# A nanobody at the loops and strands of a NUDIX hydrolase

A phenylalanine on a loop of the target, a NUDIX hydrolase from Streptomyces carpaticus, lies among residues from the starting nanobody's framework and its binding loops CDR1 and CDR3.

Target: MRIEGLALFQREEDVLLLDRGSQAGAERRFDLPGAVALPGELAPAASRRGVREALGLEITPGGLLGVHATSTGETTHHTFIFDGGSLQRTFDLVLGDGVLGCLWVHRDNLRVLVPAQVEWRINVAADAGAPDAGPTRYLTS

Starting nanobody: QVQLVETGGGLVQPGGSLRLSCTASGFTIRRFYGTWYRQAPGKQRELVAVISAAGNTTNYTDSVRGRFTISRDNTKNMVYLQMNSLKPEDTAVYYCNVGAPESWGQGTQVTVSS

Here is the predicted structure of the unmutated complex.
Amino acid sequence: MRIEGLALFQREEDVLLLDRGSQAGAERRFDLPGAVALPGELAPAASRRGVREALGLEITPGGLLGVHATSTGETTHHTFIFDGGSLQRTFDLVLGDGVLGCLWVHRDNLRVLVPAQVEWRINVAADAGAPDAGPTRYLTS
Amino acid sequence: QVQLVETGGGLVQPGGSLRLSCTASGFTIRRFYGTWYRQAPGKQRELVAVISAAGNTTNYTDSVRGRFTISRDNTKNMVYLQMNSLKPEDTAVYYCNVGAPESWGQGTQVTVSS
Repeated sequence: MRIEGLALFQREEDVLLLDRGSQAGAERRFDLPGAVALPGELAPAASRRGVREALGLEITPGGLLGVHATSTGETTHHTFIFDGGSLQRTFDLVLGDGVLGCLWVHRDNLRVLVPAQVEWRINVAADAGAPDAGPTRYLTS
Repeated sequence: QVQLVETGGGLVQPGGSLRLSCTASGFTIRRFYGTWYRQAPGKQRELVAVISAAGNTTNYTDSVRGRFTISRDNTKNMVYLQMNSLKPEDTAVYYCNVGAPESWGQGTQVTVSS
């Protein structure tokens, strides 16, 4: 089982994406900040560590906004998306080694950068963060 | 204080070309993505092209792929958009950005008209 903890930073309809630099998946390399959990590390801790390593920020991960479970043969992957909290400026961030950049992307434009299933889980998480949101969604694909 | 100034727009015939420039000041763009957006009247602003901080990776919206080329010169603190084979549907105000929505310039008008 592989666990990934991600953090959603929102500003109105914009979300913050990182370029994670993927040699194996160059055309699909943009995603929310976060990290794959280390052995013994829980998803909230992985999201906190991933944000710190990529953006130089210490966050306290907020509420769980969504979980996306996928299966690739014998391996199951769980992606946990937490509320990252407020982030109003990106000009003074210290990007970590191996992070090629970051940008704010309007939710309607996500498909320029990410595949449909990544857009889907980001938008589900963004909807869960709204003031009138229903329960946290568990997604499978 | 971050400022972004877009230049190079104008009126052009279908099939023509324009080169847009984005000059950033008060800030070094070296570690941030360069982007171009456009907004036609009555439409929402759409992302057109993205270039990585190092300039070695680009992405484009489908309607411009193969016709537009984004590039950057980090020593001059600039981002560019070469627009070829222009069509009337490319008519819009074009804006550059460097990964932060709070840093919009005035934009530059591109009009493609027969």

All structures and binding outcomes here are computed predictions rather than measurements. Numbering runs sequentially along each chain, without an antibody scheme. Each mutant is made from the template, the best nanobody so far.

## CDR1 and CDR3 along the target's strands

The first mutant changes CDR1, with R to K at position 31 and Y to L at position 33. Binding is expected to decrease. In the template, R31 only grazes the target, while Y33 hydrogen-bonds to target D19 and rests against F30, G101 and L103. Leucine cannot make that bond, a plausible cost, though the mutant has no reliable pose.

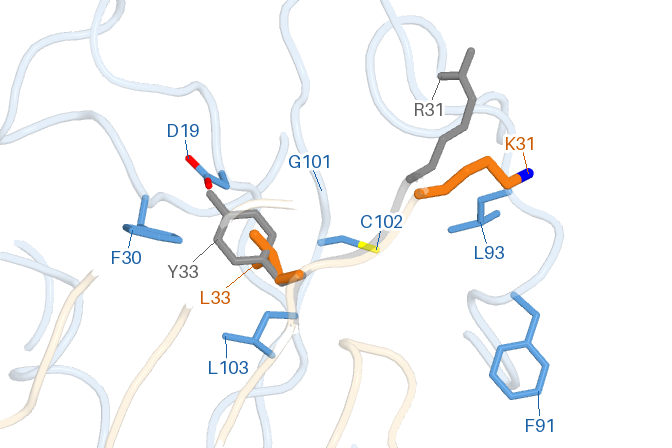
Replacements R to K at position 31 and Y to L at position 33 near target D19 and F30, with old side chains gray, new ones orange and target residues blue. Dashes in these pictures mark polar contacts in a single prediction; some don't hold up in repeat predictions, and the text doesn't count them.

According to the prediction, Y to W at position 33 with A to L at position 100 makes the binder far worse at holding the target. The template's A100, in CDR3, touches target F91, the loop phenylalanine. Both replacements add bulk, so either may crowd the interface.

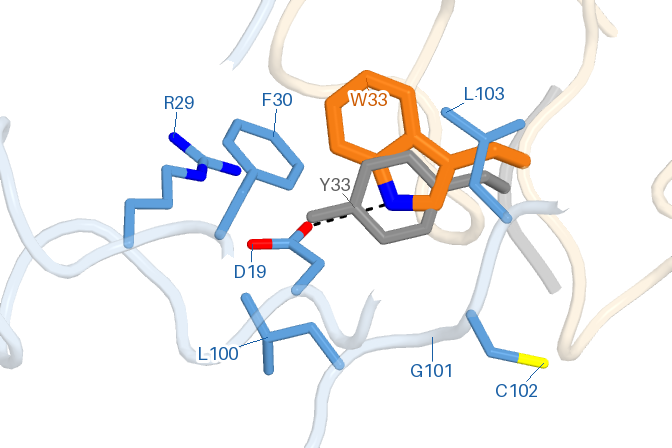
Y to W at position 33, with target D19, F30 and L103.

For E to R at position 102, in CDR3, the predicted change in binding is a decrease. Binder E102 forms a salt bridge with target R11 and leans on F91. The new arrangement is uncertain, but arginine probably turns that attraction into repulsion.

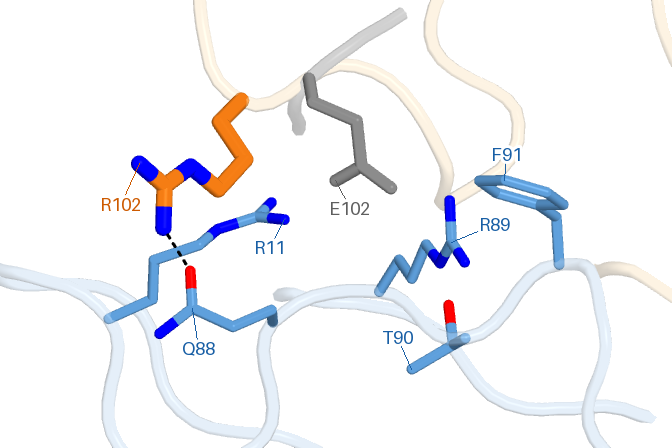
E to R at position 102, with target R11 and F91.

Set against the template, G to P at position 99 gives inferior computed binding. This CDR3 glycine brushes target T90, L103 and W104. Such light contacts explain little; proline may forbid a backbone shape that glycine allows.

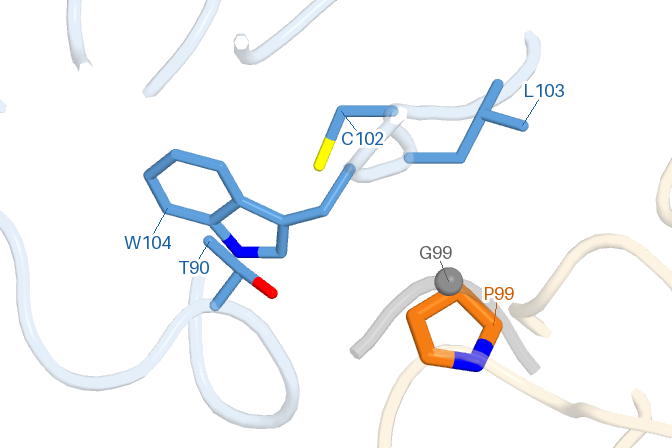
G to P at position 99, with target T90, L103 and W104.

With Y to K at position 33, binding is expected to fall sharply. Lysine could in principle pair with target D19, yet no dependable pose emerges. A flexible, charged chain seems a poor substitute for a ring lying against target F30 and L103.

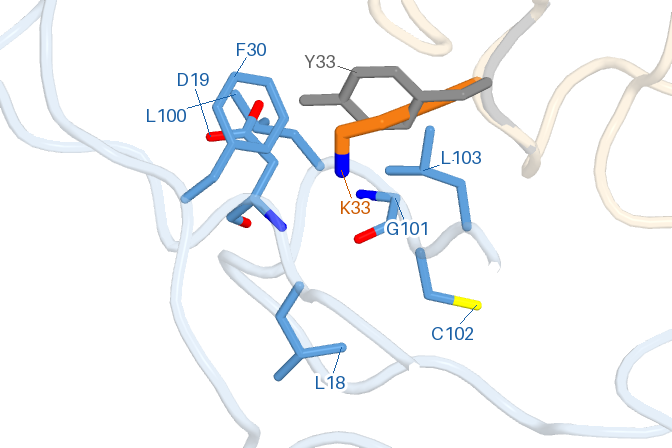
Y to K at position 33, overlaid on the template's pose, with target D19, F30 and L103.

## CDR1 and CDR2 beside the target's leucines

F to L at position 32 with V to I at position 50 is predicted to loosen the binder's hold. In the template, F32 of CDR1 meets target T90 and F91, and V50 of CDR2 meets helical target L113. Both replacements stay hydrophobic, suggesting that shape matters at one or both positions.

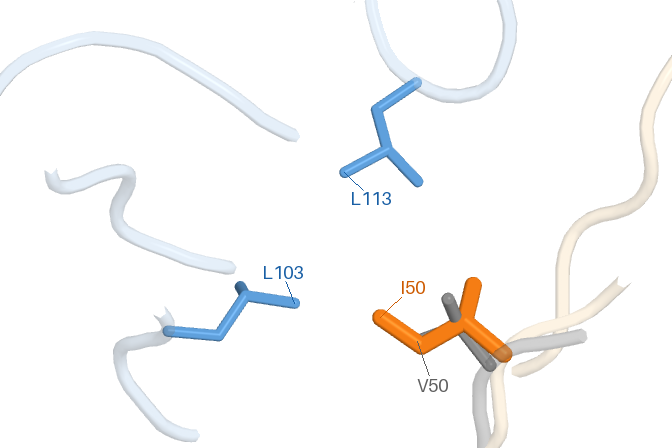
V to I at position 50, with target L103 and L113.

For T to F at position 35, the computed result is a large drop in binding. This CDR1 threonine only skims target L103. A phenyl ring may not fit there, although the mutant cannot be placed well enough to tell.

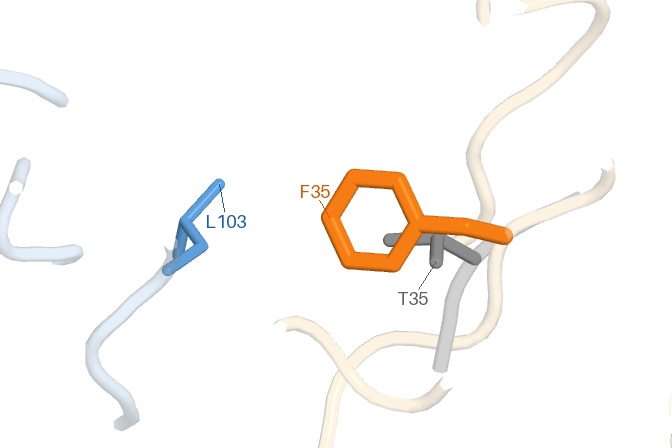
T to F at position 35, with target L103.

Compared with the template, A to N at position 53 is inferior in predicted binding. This CDR2 alanine makes glancing contact with target L100. The new contacts are unknown, but a larger, polar amide may suit that greasy neighbour poorly.

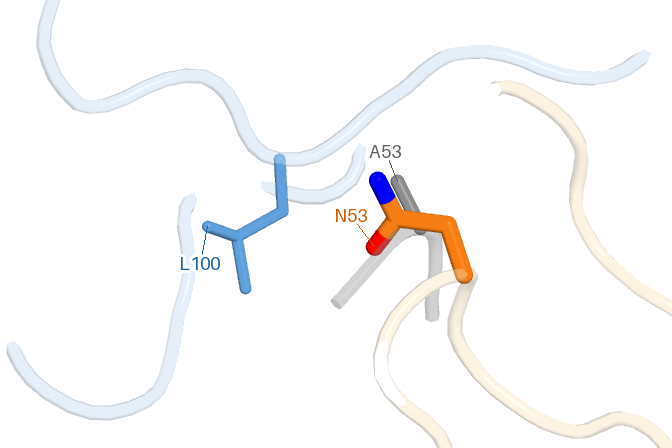
A to N at position 53, with target L100.

## Around target D19, R11 and F91

Once Y to P at position 33 and E to N at position 102 are made, binding is expected to decrease. Proline cannot reproduce tyrosine's hydrogen bond to target D19, and neutral asparagine cannot form a salt bridge with target R11. Either loss could be responsible.

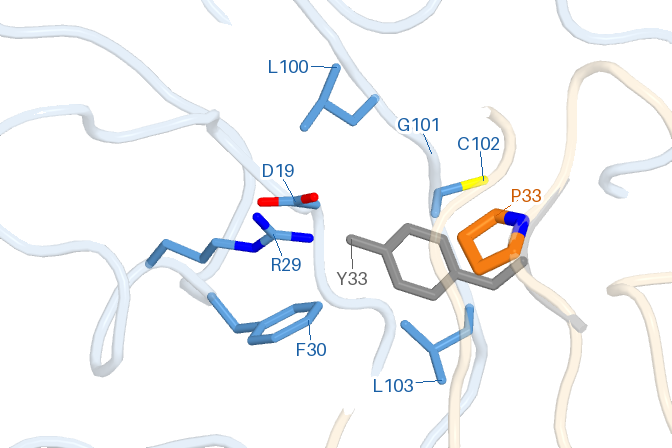
Y to P at position 33, overlaid on the template's pose, with target D19 and F30.

According to the prediction, F to Y at position 27 with E to F at position 102 weakens the binder's grip. Both original residues, in CDR1 and CDR3, lie against target F91. Losing the charge that pairs with target R11 is a likely cost, though the added hydroxyl may also contribute.

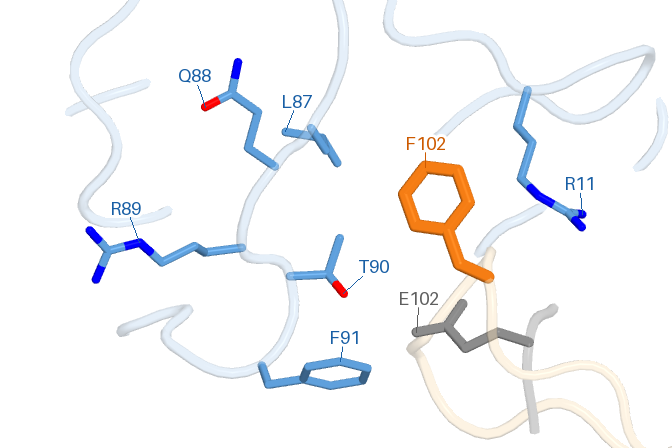
E to F at position 102, with target R11 and F91.

For A to N at position 100 with E to D at position 102, the predicted change in binding is a large increase. Binder D102 keeps the salt bridge to target R11 but no longer presses against F91, which binder N100 only grazes. A shorter acid may hold the bridge with less flexibility, but the contacts do not explain so large a gain, and neither replacement is tested alone. This mutant becomes the template.

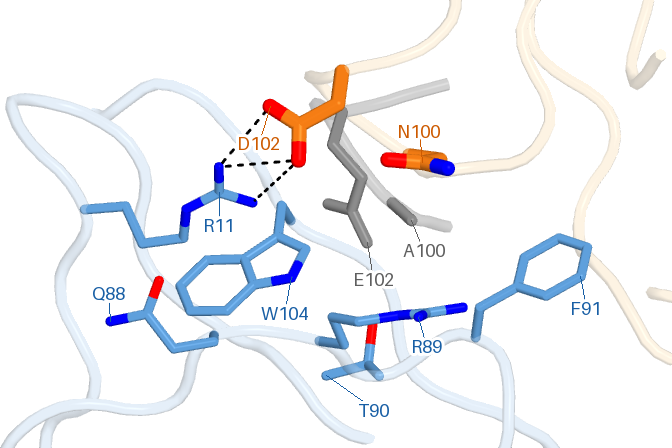
A to N at position 100 and E to D at position 102, with target R11, F91 and W104.

Set against this template, F to Y at position 32 with A to S at position 54 gives inferior modelled binding. Either ring at position 32 rests on target F91, and position 54, in CDR2, has no lasting contact before or after. The contacts leave this loss unexplained.

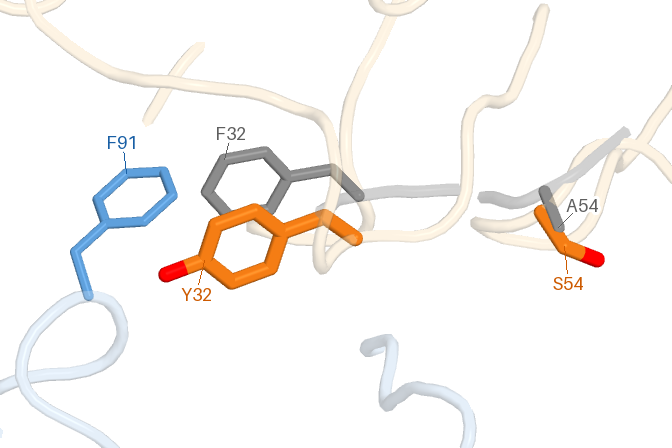
F to Y at position 32 and A to S at position 54, with target F91.

With P to L at position 101, in CDR3, binding is expected to increase. The proline lies against target W104, whereas the leucine finds no steady partner. However, binder N100 gains a hydrogen bond to the backbone of target C102 and contact with L103, while binder N59 moves its hydrogen bond from the backbone of target V112 to that of R28. Removing proline may let CDR3 settle along the target's strand. The replacement is carried forward.

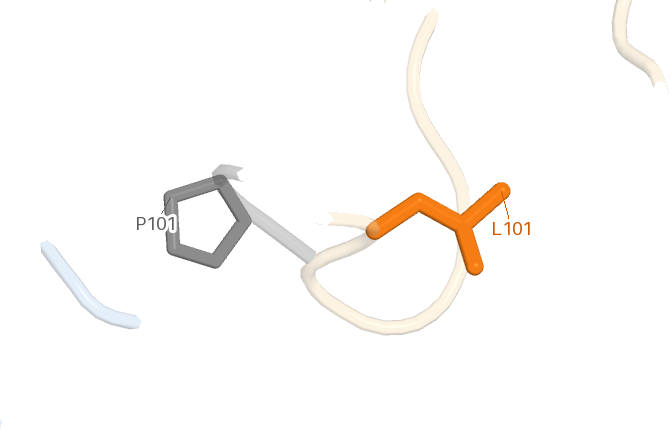
P to L at position 101, with the earlier binder overlaid on the new pose.

## The CDR2 and CDR1 face

V to M at position 50 with N to V at position 59 is predicted to make the binder far worse at holding the target. Both original CDR2 residues touch target L113, and binder N59 also meets target V112 and bonds to the backbone of R28. Valine's side chain cannot hydrogen-bond and methionine may be too long, but no trustworthy pose separates these explanations.

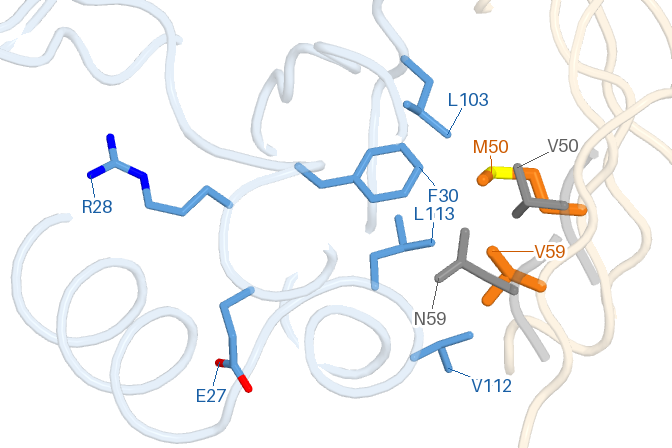
V to M at position 50 and N to V at position 59, with target R28, V112 and L113.

For Y to H at position 33 with T to N at position 58, the computed change in binding is an increase. Histidine, a smaller polar ring, keeps the bond to target D19 and the contacts with F30, L100 and L103, giving up G101. Position 58, in CDR2, loses a faint contact with target E27.

Elsewhere, binder R31 gains hydrogen bonds to the backbone of target F91 and L93, binder V50 reaches target L103, and binder N59 loses its bond to target R28 and its packing against V112. The smaller ring may permit this shift, though the credit cannot be divided. Both replacements enter the template.

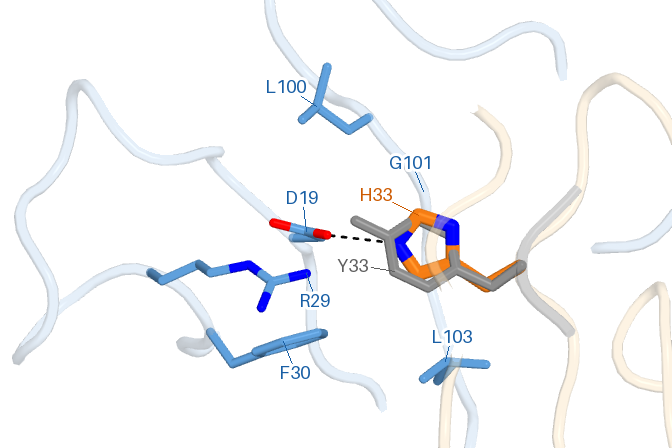
Y to H at position 33, with target D19, F30, L100 and L103.

Compared with that template, R to D at position 31 with H to Y at position 33 is far inferior in predicted binding. Tyrosine still bonds to target D19, but aspartate loses arginine's bonds to the backbone of target F91 and L93. Binder F27, N59 and N100 also lose contacts with target F91, R29 and L103, respectively, although binder D102 gains a salt bridge to target R89 and binder N59 regains packing against target V112. Since earlier templates carry tyrosine, the charge reversal is the likelier main cause.

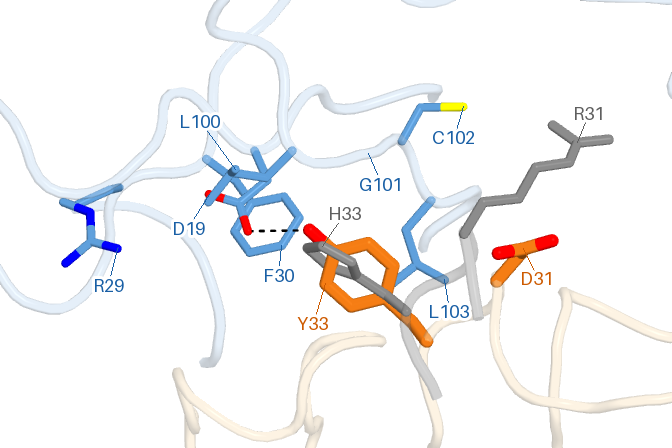
R to D at position 31 and H to Y at position 33, with target D19, F30 and G101.

## The whole interface

The best design carries H33, N58, N100, L101 and D102. Its interface is confidently modelled, and it is predicted to bind far better than the starting nanobody.

Final nanobody: QVQLVETGGGLVQPGGSLRLSCTASGFTIRRFHGTWYRQAPGKQRELVAVISAAGNTNNYTDSVRGRFTISRDNTKNMVYLQMNSLKPEDTAVYYCNVGNLDSWGQGTQVTVSS

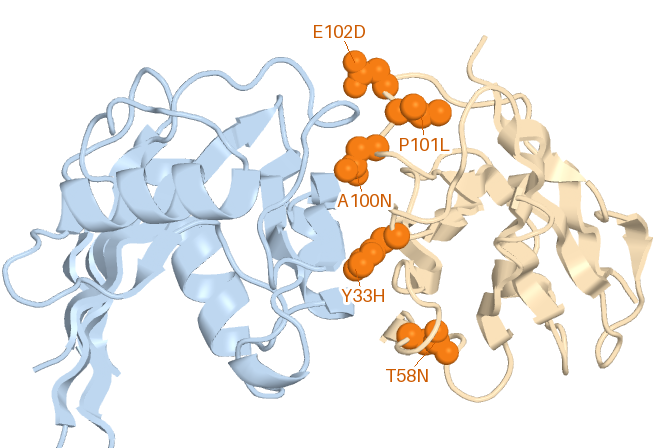
The final complex, with the target pale blue, the binder pale orange and side chains that differ from the start as orange spheres.

The predictions favor a hydrogen-bonding ring at binder position 33, facing target D19, and an acid at position 102, facing target R11. Around target F91, the final binder offers aromatic F27 and F32, hydrophobic L101, which now makes contact, and R31 to bond with the loop's backbone. Binder N100 supplies hydrogen bonds to the backbone of target C102 and W104. At the target's helix, the favored binder residues are hydrophobic L47 and V50 beside polar N59.

The predictions disfavor lysine at binder position 33, a bulky ring at 35, asparagine at 53, proline at 99 and positive charge at 102. Paired replacements also argue, less directly, against an acid at 31 and larger side chains at 50.